# Mutating a helical minibinder against an NADPH-dependent FMN reductase

The target is an NADPH-dependent FMN reductase from Paenibacillaceae. Its binding site spans helices, a strand and loops, and mixes hydrophobic side chains with polar and charged ones.

Target sequence: MAIITVISGSPTESSRLNGLLQEVRKTVQSEGWEYHEIQVRQLPPEDLVYTRFDSPAILEANRIIAKSDAVVVATPIYKASYTGVLKSFLDLIPQKGLEKKIVLPLAIGGTIAHLLAIDYALKPVLSALGANHIFTGVYALDTQVTRLEGGGFELAEELQARLQQSLAEWVHAVKGTAKETKEAKSL

Starting binder, 68 residues: MKKLSKSEILSIIQKLRAAIEYLYQYIESLIEEAKDSEKEAEYWSIIEKALRQISEMKRRINELAKRL

Computed backbone of the complex, before any changes:
Amino acid sequence: MAIITVISGSPTESSRLNGLLQEVRKTVQSEGWEYHEIQVRQLPPEDLVYTRFDSPAILEANRIIAKSDAVVVATPIYKASYTGVLKSFLDLIPQKGLEKKIVLPLAIGGTIAHLLAIDYALKPVLSALGANHIFTGVYALDTQVTRLEGGGFELAEELQARLQQSLAEWVHAVKGTAKETKEAKSL
Amino acid sequence: MKKLSKSEILSIIQKLRAAIEYLYQYIESLIEEAKDSEKEAEYWSIIEKALRQISEMKRRINELAKRL
Repeated sequence: MAIITVISGSPTESSRLNGLLQEVRKTVQSEGWEYHEIQVRQLPPEDLVYTRFDSPAILEANRIIAKSDAVVVATPIYKASYTGVLKSFLDLIPQKGLEKKIVLPLAIGGTIAHLLAIDYALKPVLSALGANHIFTGVYALDTQVTRLEGGGFELAEELQARLQQSLAEWVHAVKGTAKETKEAKSL
Repeated sequence: MKKLSKSEILSIIQKLRAAIEYLYQYIESLIEEAKDSEKEAEYWSIIEKALRQISEMKRRINELAKRL
């Protein structure tokens, strides 16, 4: 039984990023794993802006991350980078807070020109937080995610294939890590 | 298992970092080509494969660094 946490850095409720997150949730639920979602925009804004490390909401979010086996870090791309909303929460994660977590970055943006924002902007921060097992990640274009009438999202075939392959590989790695941790404890 | 000296480990890490830099430059050129191409979808597969190679090399560097 793995514990999965998604950290969503979207400043808006209706982001097309949610099309990627629906696939993550389906995958995690199909494995019967525990699923948590931290929508950073729902944390108290003053706690984020004024760096209130002892905020009950921030402490609870960090407690959930600490018990997680794997973390999805998902963000829209604003100004060639992850959002300031996401960074305000990442700044409040304890030193080494992503150590031993299997991290999957997801991003959505308006242009292929910002594809490397995951590698150039986001991954260095994840590494600074102690993440040693960071997956390649998936970059989506806004045009590849269509909002459906009545709710939900349809992903373009090319994006769906890339995302499903990445999720399958990430799930496989999570299963391997859970087994290794269990064996180490029994020694 | 072959026991590598610290200088040998550092040499391997340096070569991996050089390969990673080359692959990023390659990806940057592909992104620039994709912006001007009606075949943008074909570039996604090539770029993703290169990014996966980079990810694997970074993991290898991390494992080697633990032996220093």

In the starting design, binder helix 1 lies against target Ile112, Ala113, Leu116, Asp119 and Tyr120. Helix 2 runs from target Ile112 and Leu115, past Tyr139, Leu141 and Arg162, to the loop between Asn132 and Thr136. Every residue numbered above 100 belongs to the target.

All structures and binding changes here are computed predictions, not laboratory measurements. Each variant is made from the baseline, the best design so far, and compared with it.

## E28H

With E28H in place, the binder is predicted to bind the target worse. Binder Glu28 hydrogen-bonds to target Tyr120. Histidine keeps that bond and adds packing against Leu116 and Tyr120, so the contacts alone do not explain the loss. The starting design remains the baseline.

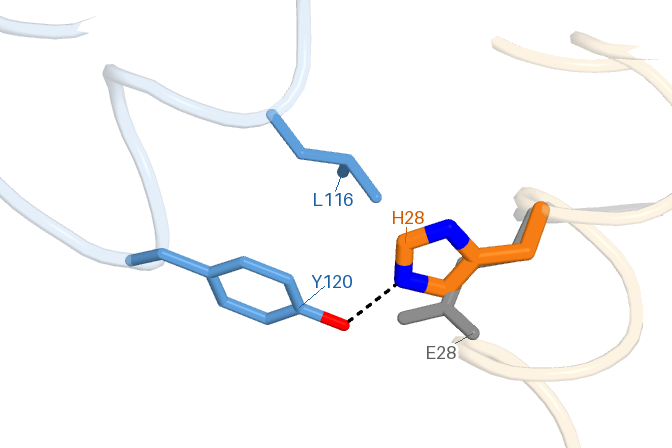
E28H beside target Leu116 and Tyr120, with the old side chain in gray, the new one in orange and target residues in blue. These views use one predicted model apiece and draw its polar contacts as dashes; some don't hold up in repeat predictions, and the text doesn't count them.

## E28S+I31G

Carrying E28S+I31G, the binder is expected to attach far less firmly. Ser28 loses the hydrogen bond to target Tyr120 and only grazes Leu116. Binder Ile31 covers target Ile112 and Leu116, whereas glycine merely brushes Ile112 and Leu115. Binder Ile27 picks up Leu115, but Glu40 leaves Ile112. Lost hydrophobic cover, the missing bond and glycine's tendency to loosen helices may all contribute. Neither mutation is kept.

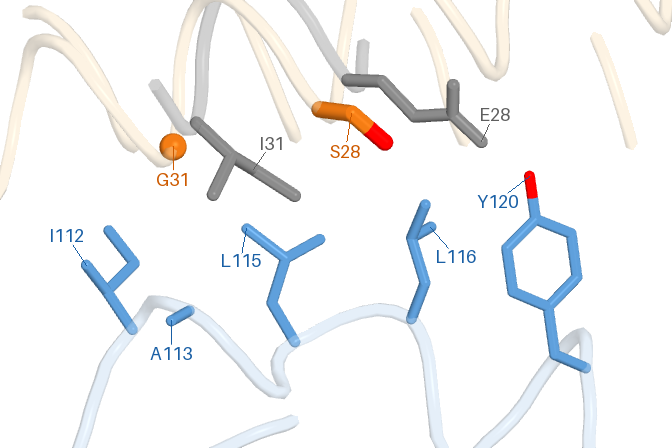
E28S+I31G with target Ile112, Ala113, Leu115, Leu116 and Tyr120.

## E28D+L51A

The E28D+L51A pair severely compromises predicted affinity. The variant cannot be placed reliably on the target, so its contacts are unknown. Aspartate shortens the side chain that reaches target Tyr120, and alanine removes most of the one resting on Thr136. Trimming both helices at once may leave too little to hold the binder in position. The baseline stands.

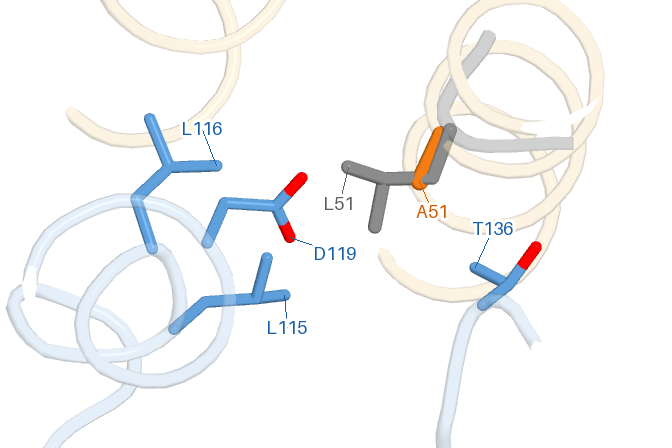
L51A with target Leu115, Leu116, Asp119 and Thr136.

## I27L+I47E

Once I27L+I47E is made, the modelled interaction is undermined. Binder position 27 still meets target Leu116, position 47 still meets Leu115, and Ile31 gains contact with Leu115. A plausible cost is pressing a charged glutamate against a leucine, which cannot replace the water that the charge gives up, though the two mutations are not separated. Both are dropped.

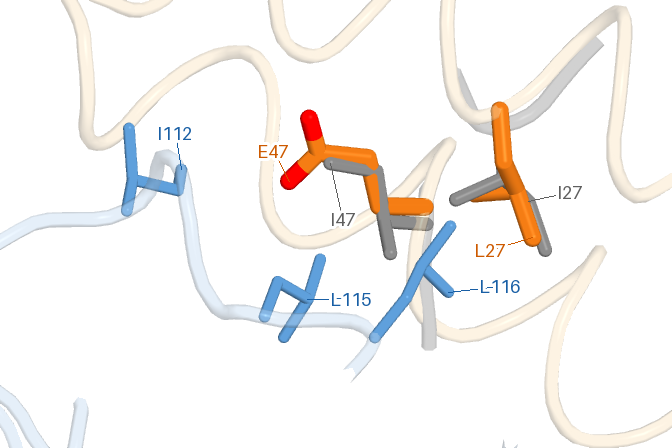
I27L+I47E with target Ile112, Leu115 and Leu116.

## R59S

What R59S does to predicted binding is weaken it. Binder Arg59, late in helix 2, lies against target His133, while serine makes no lasting contact. It is probably too short to reach this loop. Arg59 stays in the baseline.

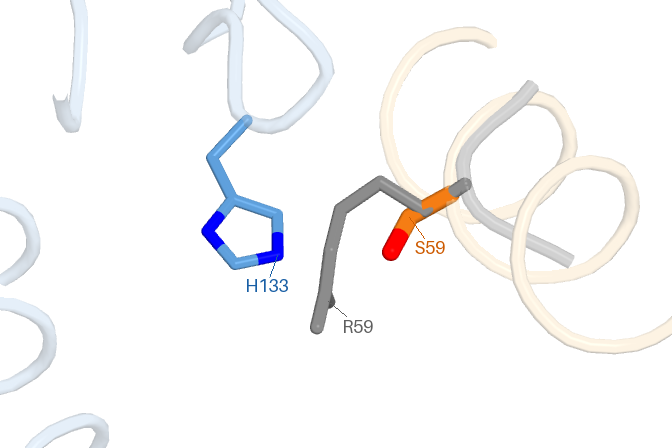
R59S beside target His133.

## E28N

The E28N variant underperforms the baseline in predicted binding. Asparagine, like the original glutamate, hydrogen-bonds to target Tyr120. Both Asn28 and His28 keep this bond and still fare worse, which suggests that glutamate's charge, together with its reach, matters beyond simply having a bond. Glu28 is retained.

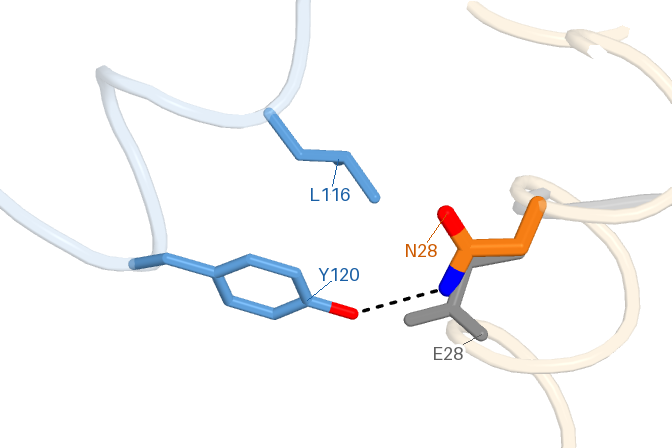
E28N with target Leu116 and Tyr120.

## Y24H+E40K

With Y24H+E40K in place, the binder is modelled as binding less well. Binder Tyr24 lies across target Leu116, Asp119 and Tyr120 and hydrogen-bonds to Asp119. The smaller histidine ring keeps the bond and the Tyr120 contact but gives up Leu116. Lys40 also loses the contact that Glu40 makes with target Ile112. Either loss of hydrophobic cover could be responsible, and the pair is discarded.

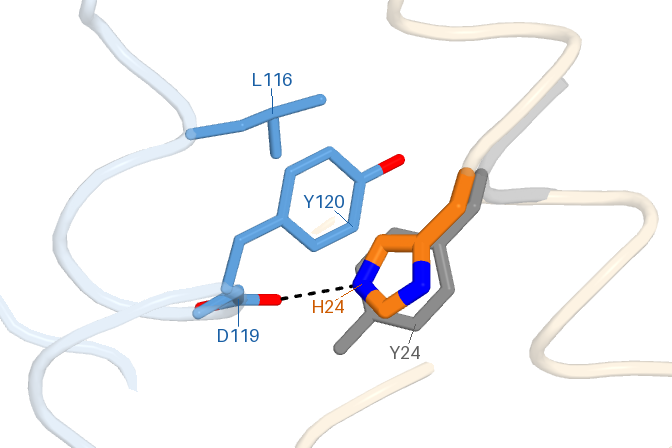
Y24H with target Leu116, Asp119 and Tyr120.

## I27M+E48S

Carrying I27M+E48S, the binder is predicted to hold the target less firmly. Met27 sits on target Leu116 as isoleucine does. Ser48 hardly reaches target Arg162, against which Glu48 rests, and binder Glu40 slips off Ile112. Removing a negative charge beside the arginine is a likely cost, although the more flexible methionine may share the blame. The baseline is unchanged.

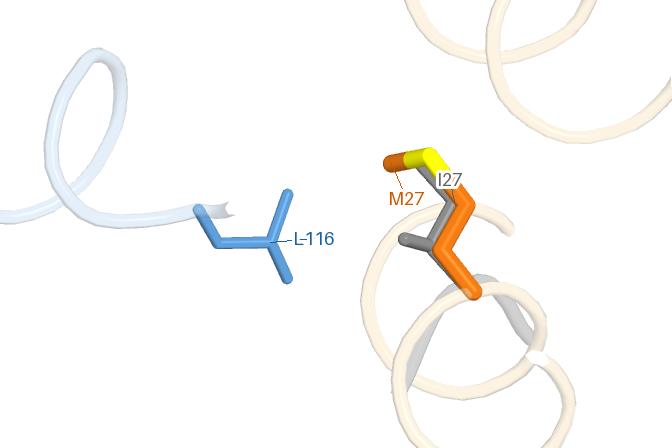
I27M beside target Leu116.

## E48V+L51R

Together, E48V+L51R sharply reduce computed affinity. No dependable bound arrangement emerges, so any explanation rests on the old contacts. Valine removes the acid next to target Arg162, and arginine puts a long, charged side chain where binder Leu51 fits against Thr136. Either could disturb the seating of helix 2, and neither is carried forward.

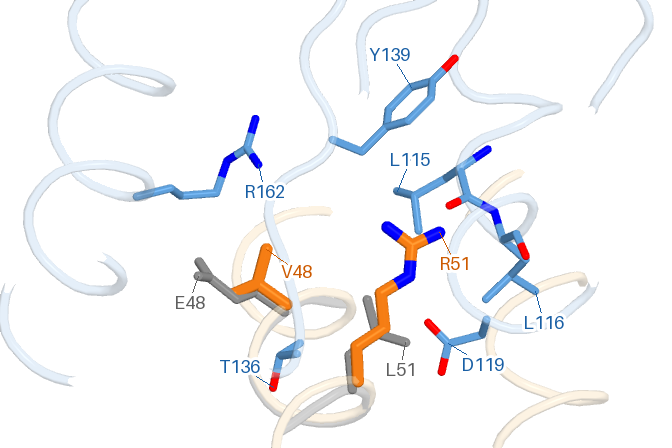
E48V+L51R laid onto the earlier design's pose, with target Leu115, Leu116, Asp119, Thr136, Tyr139 and Arg162.

## W44F+R59W

Once W44F+R59W is made, the predicted interaction is strengthened. Phe44 keeps all of tryptophan's target partners: Ile112, Leu115, Tyr139, Leu141, Glu158 and Arg162. Trp59 trades arginine's packing on target His133 for a glancing touch on Asn132. The smaller ring at 44 may fit its largely hydrophobic surroundings more easily, but the contacts show no clear gain and neither mutation can be credited alone. This variant becomes the baseline.

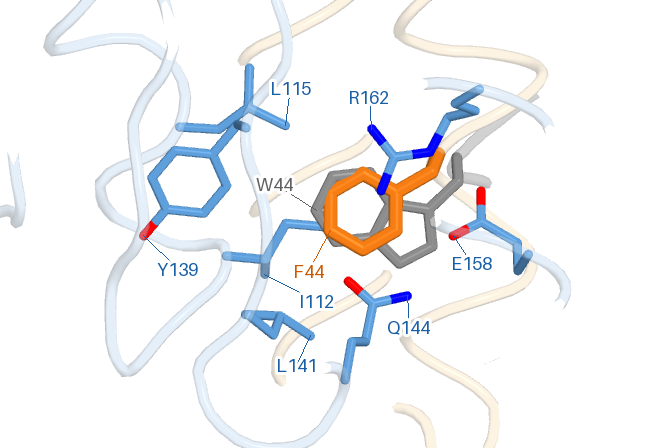
W44F among target Ile112, Leu115, Tyr139, Leu141, Gln144, Glu158 and Arg162.

## Y24K+E28M

The expected effect of Y24K+E28M is to weaken binding greatly. Lys24 finds no stable partner, despite the nearby target Asp119, so tyrosine's packing and hydrogen bond both disappear. Met28 loses the bond to target Tyr120 and only skims Leu116, while binder Ile31 comes off Ile112. Helix 1 appears to lose much of its grip. Tyr24 and Glu28 stay.

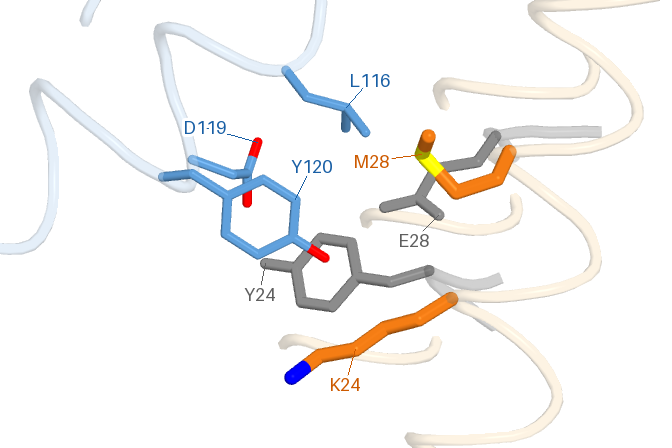
Y24K+E28M with target Leu116, Asp119 and Tyr120.

## E48D

With E48D, the binder outperforms the baseline in computed binding. Aspartate rests against target Arg162 as glutamate does, and binder Ser55 regains the packing on Thr136 seen in the starting design. The same charge on a side chain one carbon shorter may let helix 2 settle more snugly. E48D joins W44F+R59W in the baseline.

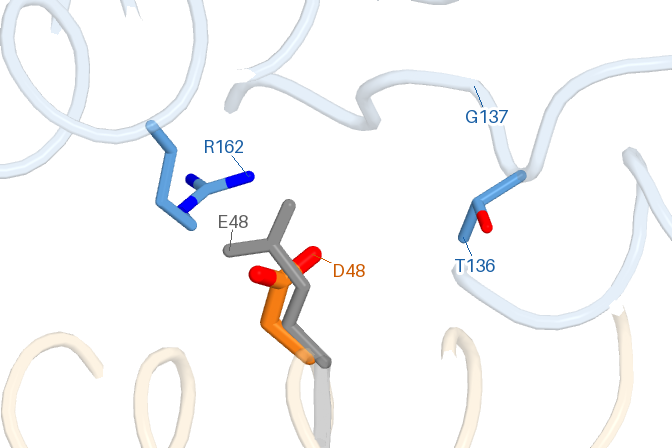
E48D with target Thr136, Gly137 and Arg162.

## S55T

With S55T in place, the binder is predicted to bind the target better. Threonine preserves serine's hydrogen bond and packing with target Thr136 and, with an extra methyl group, also reaches Phe135. Elsewhere on the binder, Ala41 now meets target Glu158, Leu51 is back against Thr136, and Trp59 hydrogen-bonds to the backbone of Ile134. One small addition seems to improve the fit along the whole helix. S55T is carried forward.

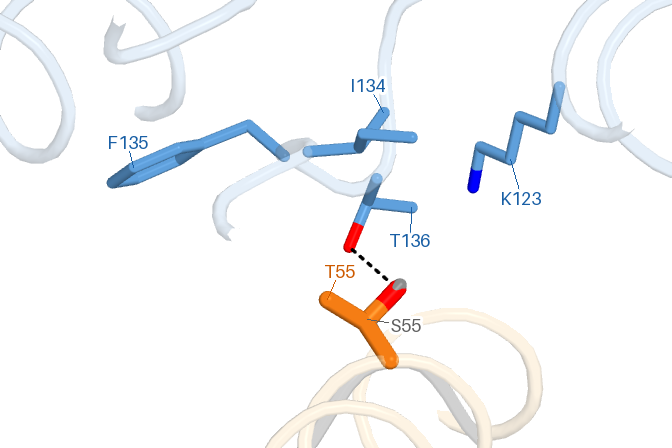
S55T with target Lys123, Ile134, Phe135 and Thr136.

## I27V

Carrying I27V, the binder is expected to attach about as firmly as before. Valine still touches target Leu116, although binder Leu51 loses its contact with Thr136. A slightly smaller branched hydrophobic residue apparently suffices here. With no gain, the baseline keeps Ile27.

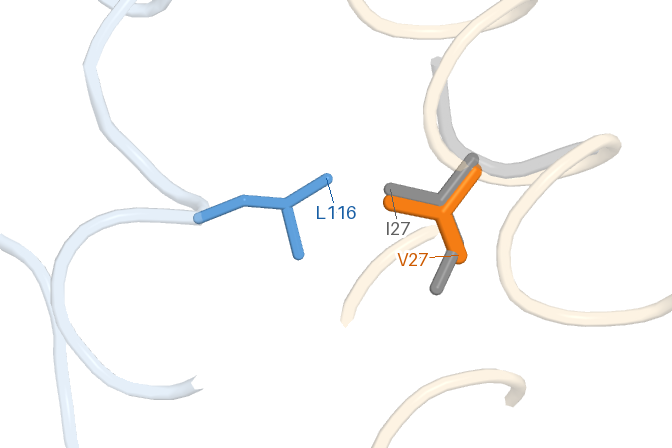
I27V beside target Leu116.

## A65K

The A65K mutation leaves predicted affinity essentially intact. Neither alanine nor lysine makes a persistent target contact from this spot near the binder's C-terminus, which probably explains why the added length and charge are tolerated. Ala65 remains.

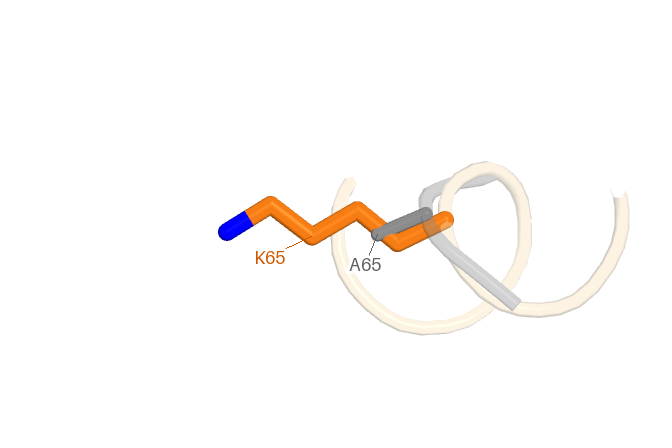
A65K, with no target residue close enough to be drawn.

## A34S+T55S

Once A34S+T55S is made, the computed interaction is weakened. Binder Ala34 sits against target Ile112, which the more polar serine scarcely meets. Ser55 keeps the bond to target Thr136 but loses Phe135. Binder Ile31 also leaves Ile112, Leu51 leaves Thr136, and Trp59 loses its bond to the Ile134 backbone. Undoing S55T could account for the decline, so the cost of A34S is uncertain. Neither is kept.

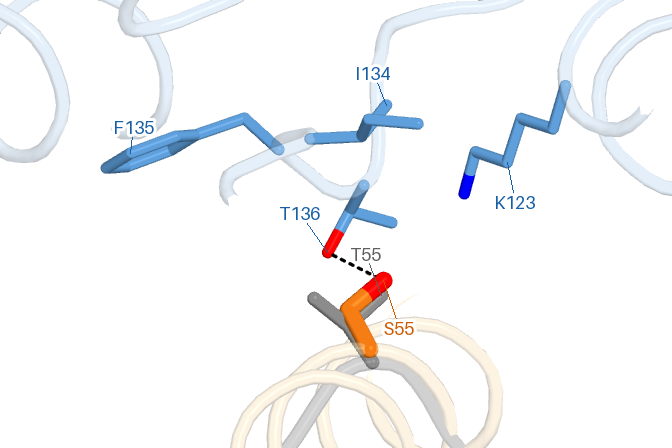
T55S with target Lys123, Ile134, Phe135 and Thr136.

## E40Q

What E40Q does to modelled binding is leave it about as it is. In this baseline, binder Glu40 only brushes target Ile112 and Leu141, and glutamine does likewise. Binder Phe44 loses contact with Tyr139 at no evident cost. The negative charge at this edge of the interface seems dispensable, but Glu40 stays.

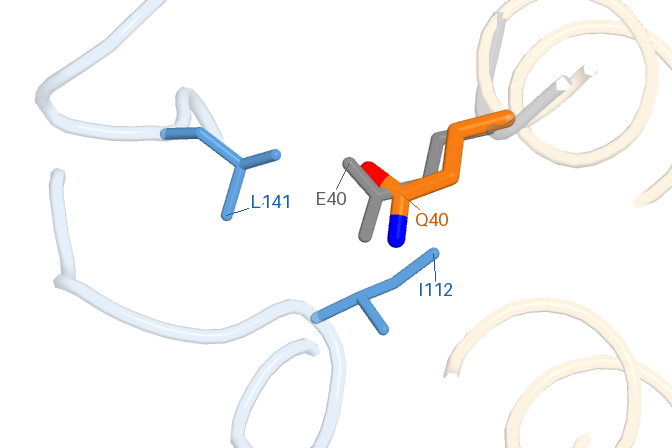
E40Q with target Ile112 and Leu141.

## I47K

The I47K variant falls far below the baseline in predicted binding. Lysine still lies on target Leu115, but binder Ile31 shifts from Ile112 to Leu115, Ala34 loses Ile112, and Leu51 loses Thr136. Taken with the earlier variant containing I47E, this suggests that a charge of either sign is poorly accommodated against Leu115. Ile47 is retained.

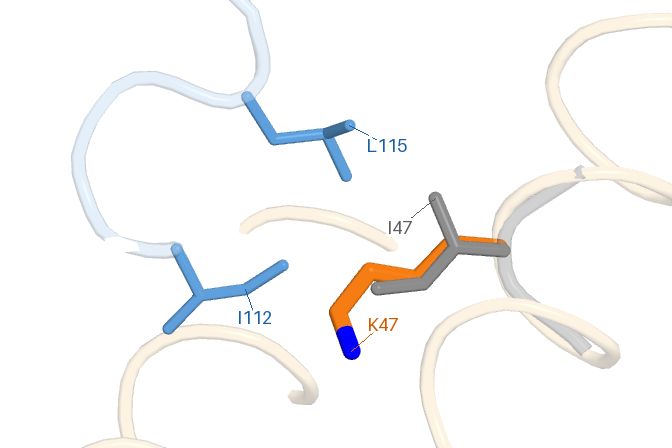
I47K with target Ile112 and Leu115.

## W44F+E48D+S55T+R59W

The best design overall carries W44F+E48D+S55T+R59W, all on helix 2. It is predicted to bind far better than the starting design, and its interface is modelled with confidence.

Final sequence: MKKLSKSEILSIIQKLRAAIEYLYQYIESLIEEAKDSEKEAEYFSIIDKALRQITEMKWRINELAKRL

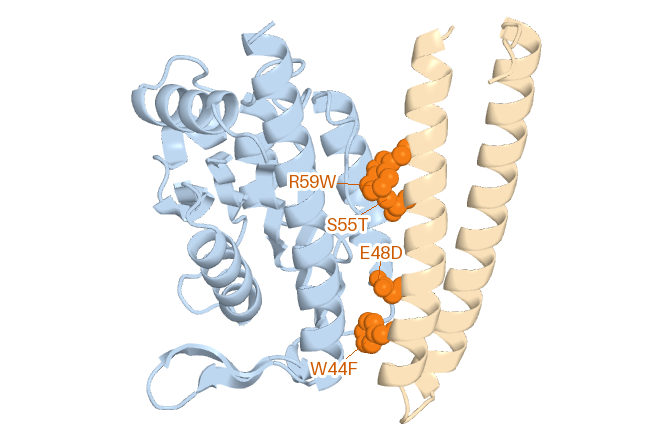
The whole final complex, with the target in pale blue, the binder in pale orange and side chains that differ from the start as orange spheres.

## What this target wants from a binder

The predictions favor nonpolar cover over target Ile112, Leu115 and Leu116, supplied by binder Ile27, Ile31, Ala34, Phe44 and Ile47. Valine serves about equally well at 27. Beside this patch, they favor Tyr24, which both packs and hydrogen-bonds to target Asp119, and glutamate at 28 as the partner of Tyr120.

Along helix 2, they favor a short acid at 48 next to target Arg162, and threonine at 55 to engage both Phe135 and Thr136, with Leu51 retained alongside. Phe44 and Trp59 are supported only as a pair, with the tryptophan ending up across target His133, Ile134 and Phe135. Binder Arg52 and Lys58 form salt bridges with target Glu169 and Asp119 respectively, and Asn62 bonds to the Asn132 backbone, but no variant tests these. There appears to be some freedom at the edges, where binder Gln40 and Lys65 make little difference.

The predictions disfavor charge at binder position 47, serine at 59, and replacing Glu28 even when its hydrogen bond survives. Paired mutations also caution against losing the tyrosine at 24, the acid at 48 or the hydrophobic bulk at 31 and 51. The single mutations that improve predicted binding are small ones, which keep a side chain's chemistry and adjust its size by one carbon.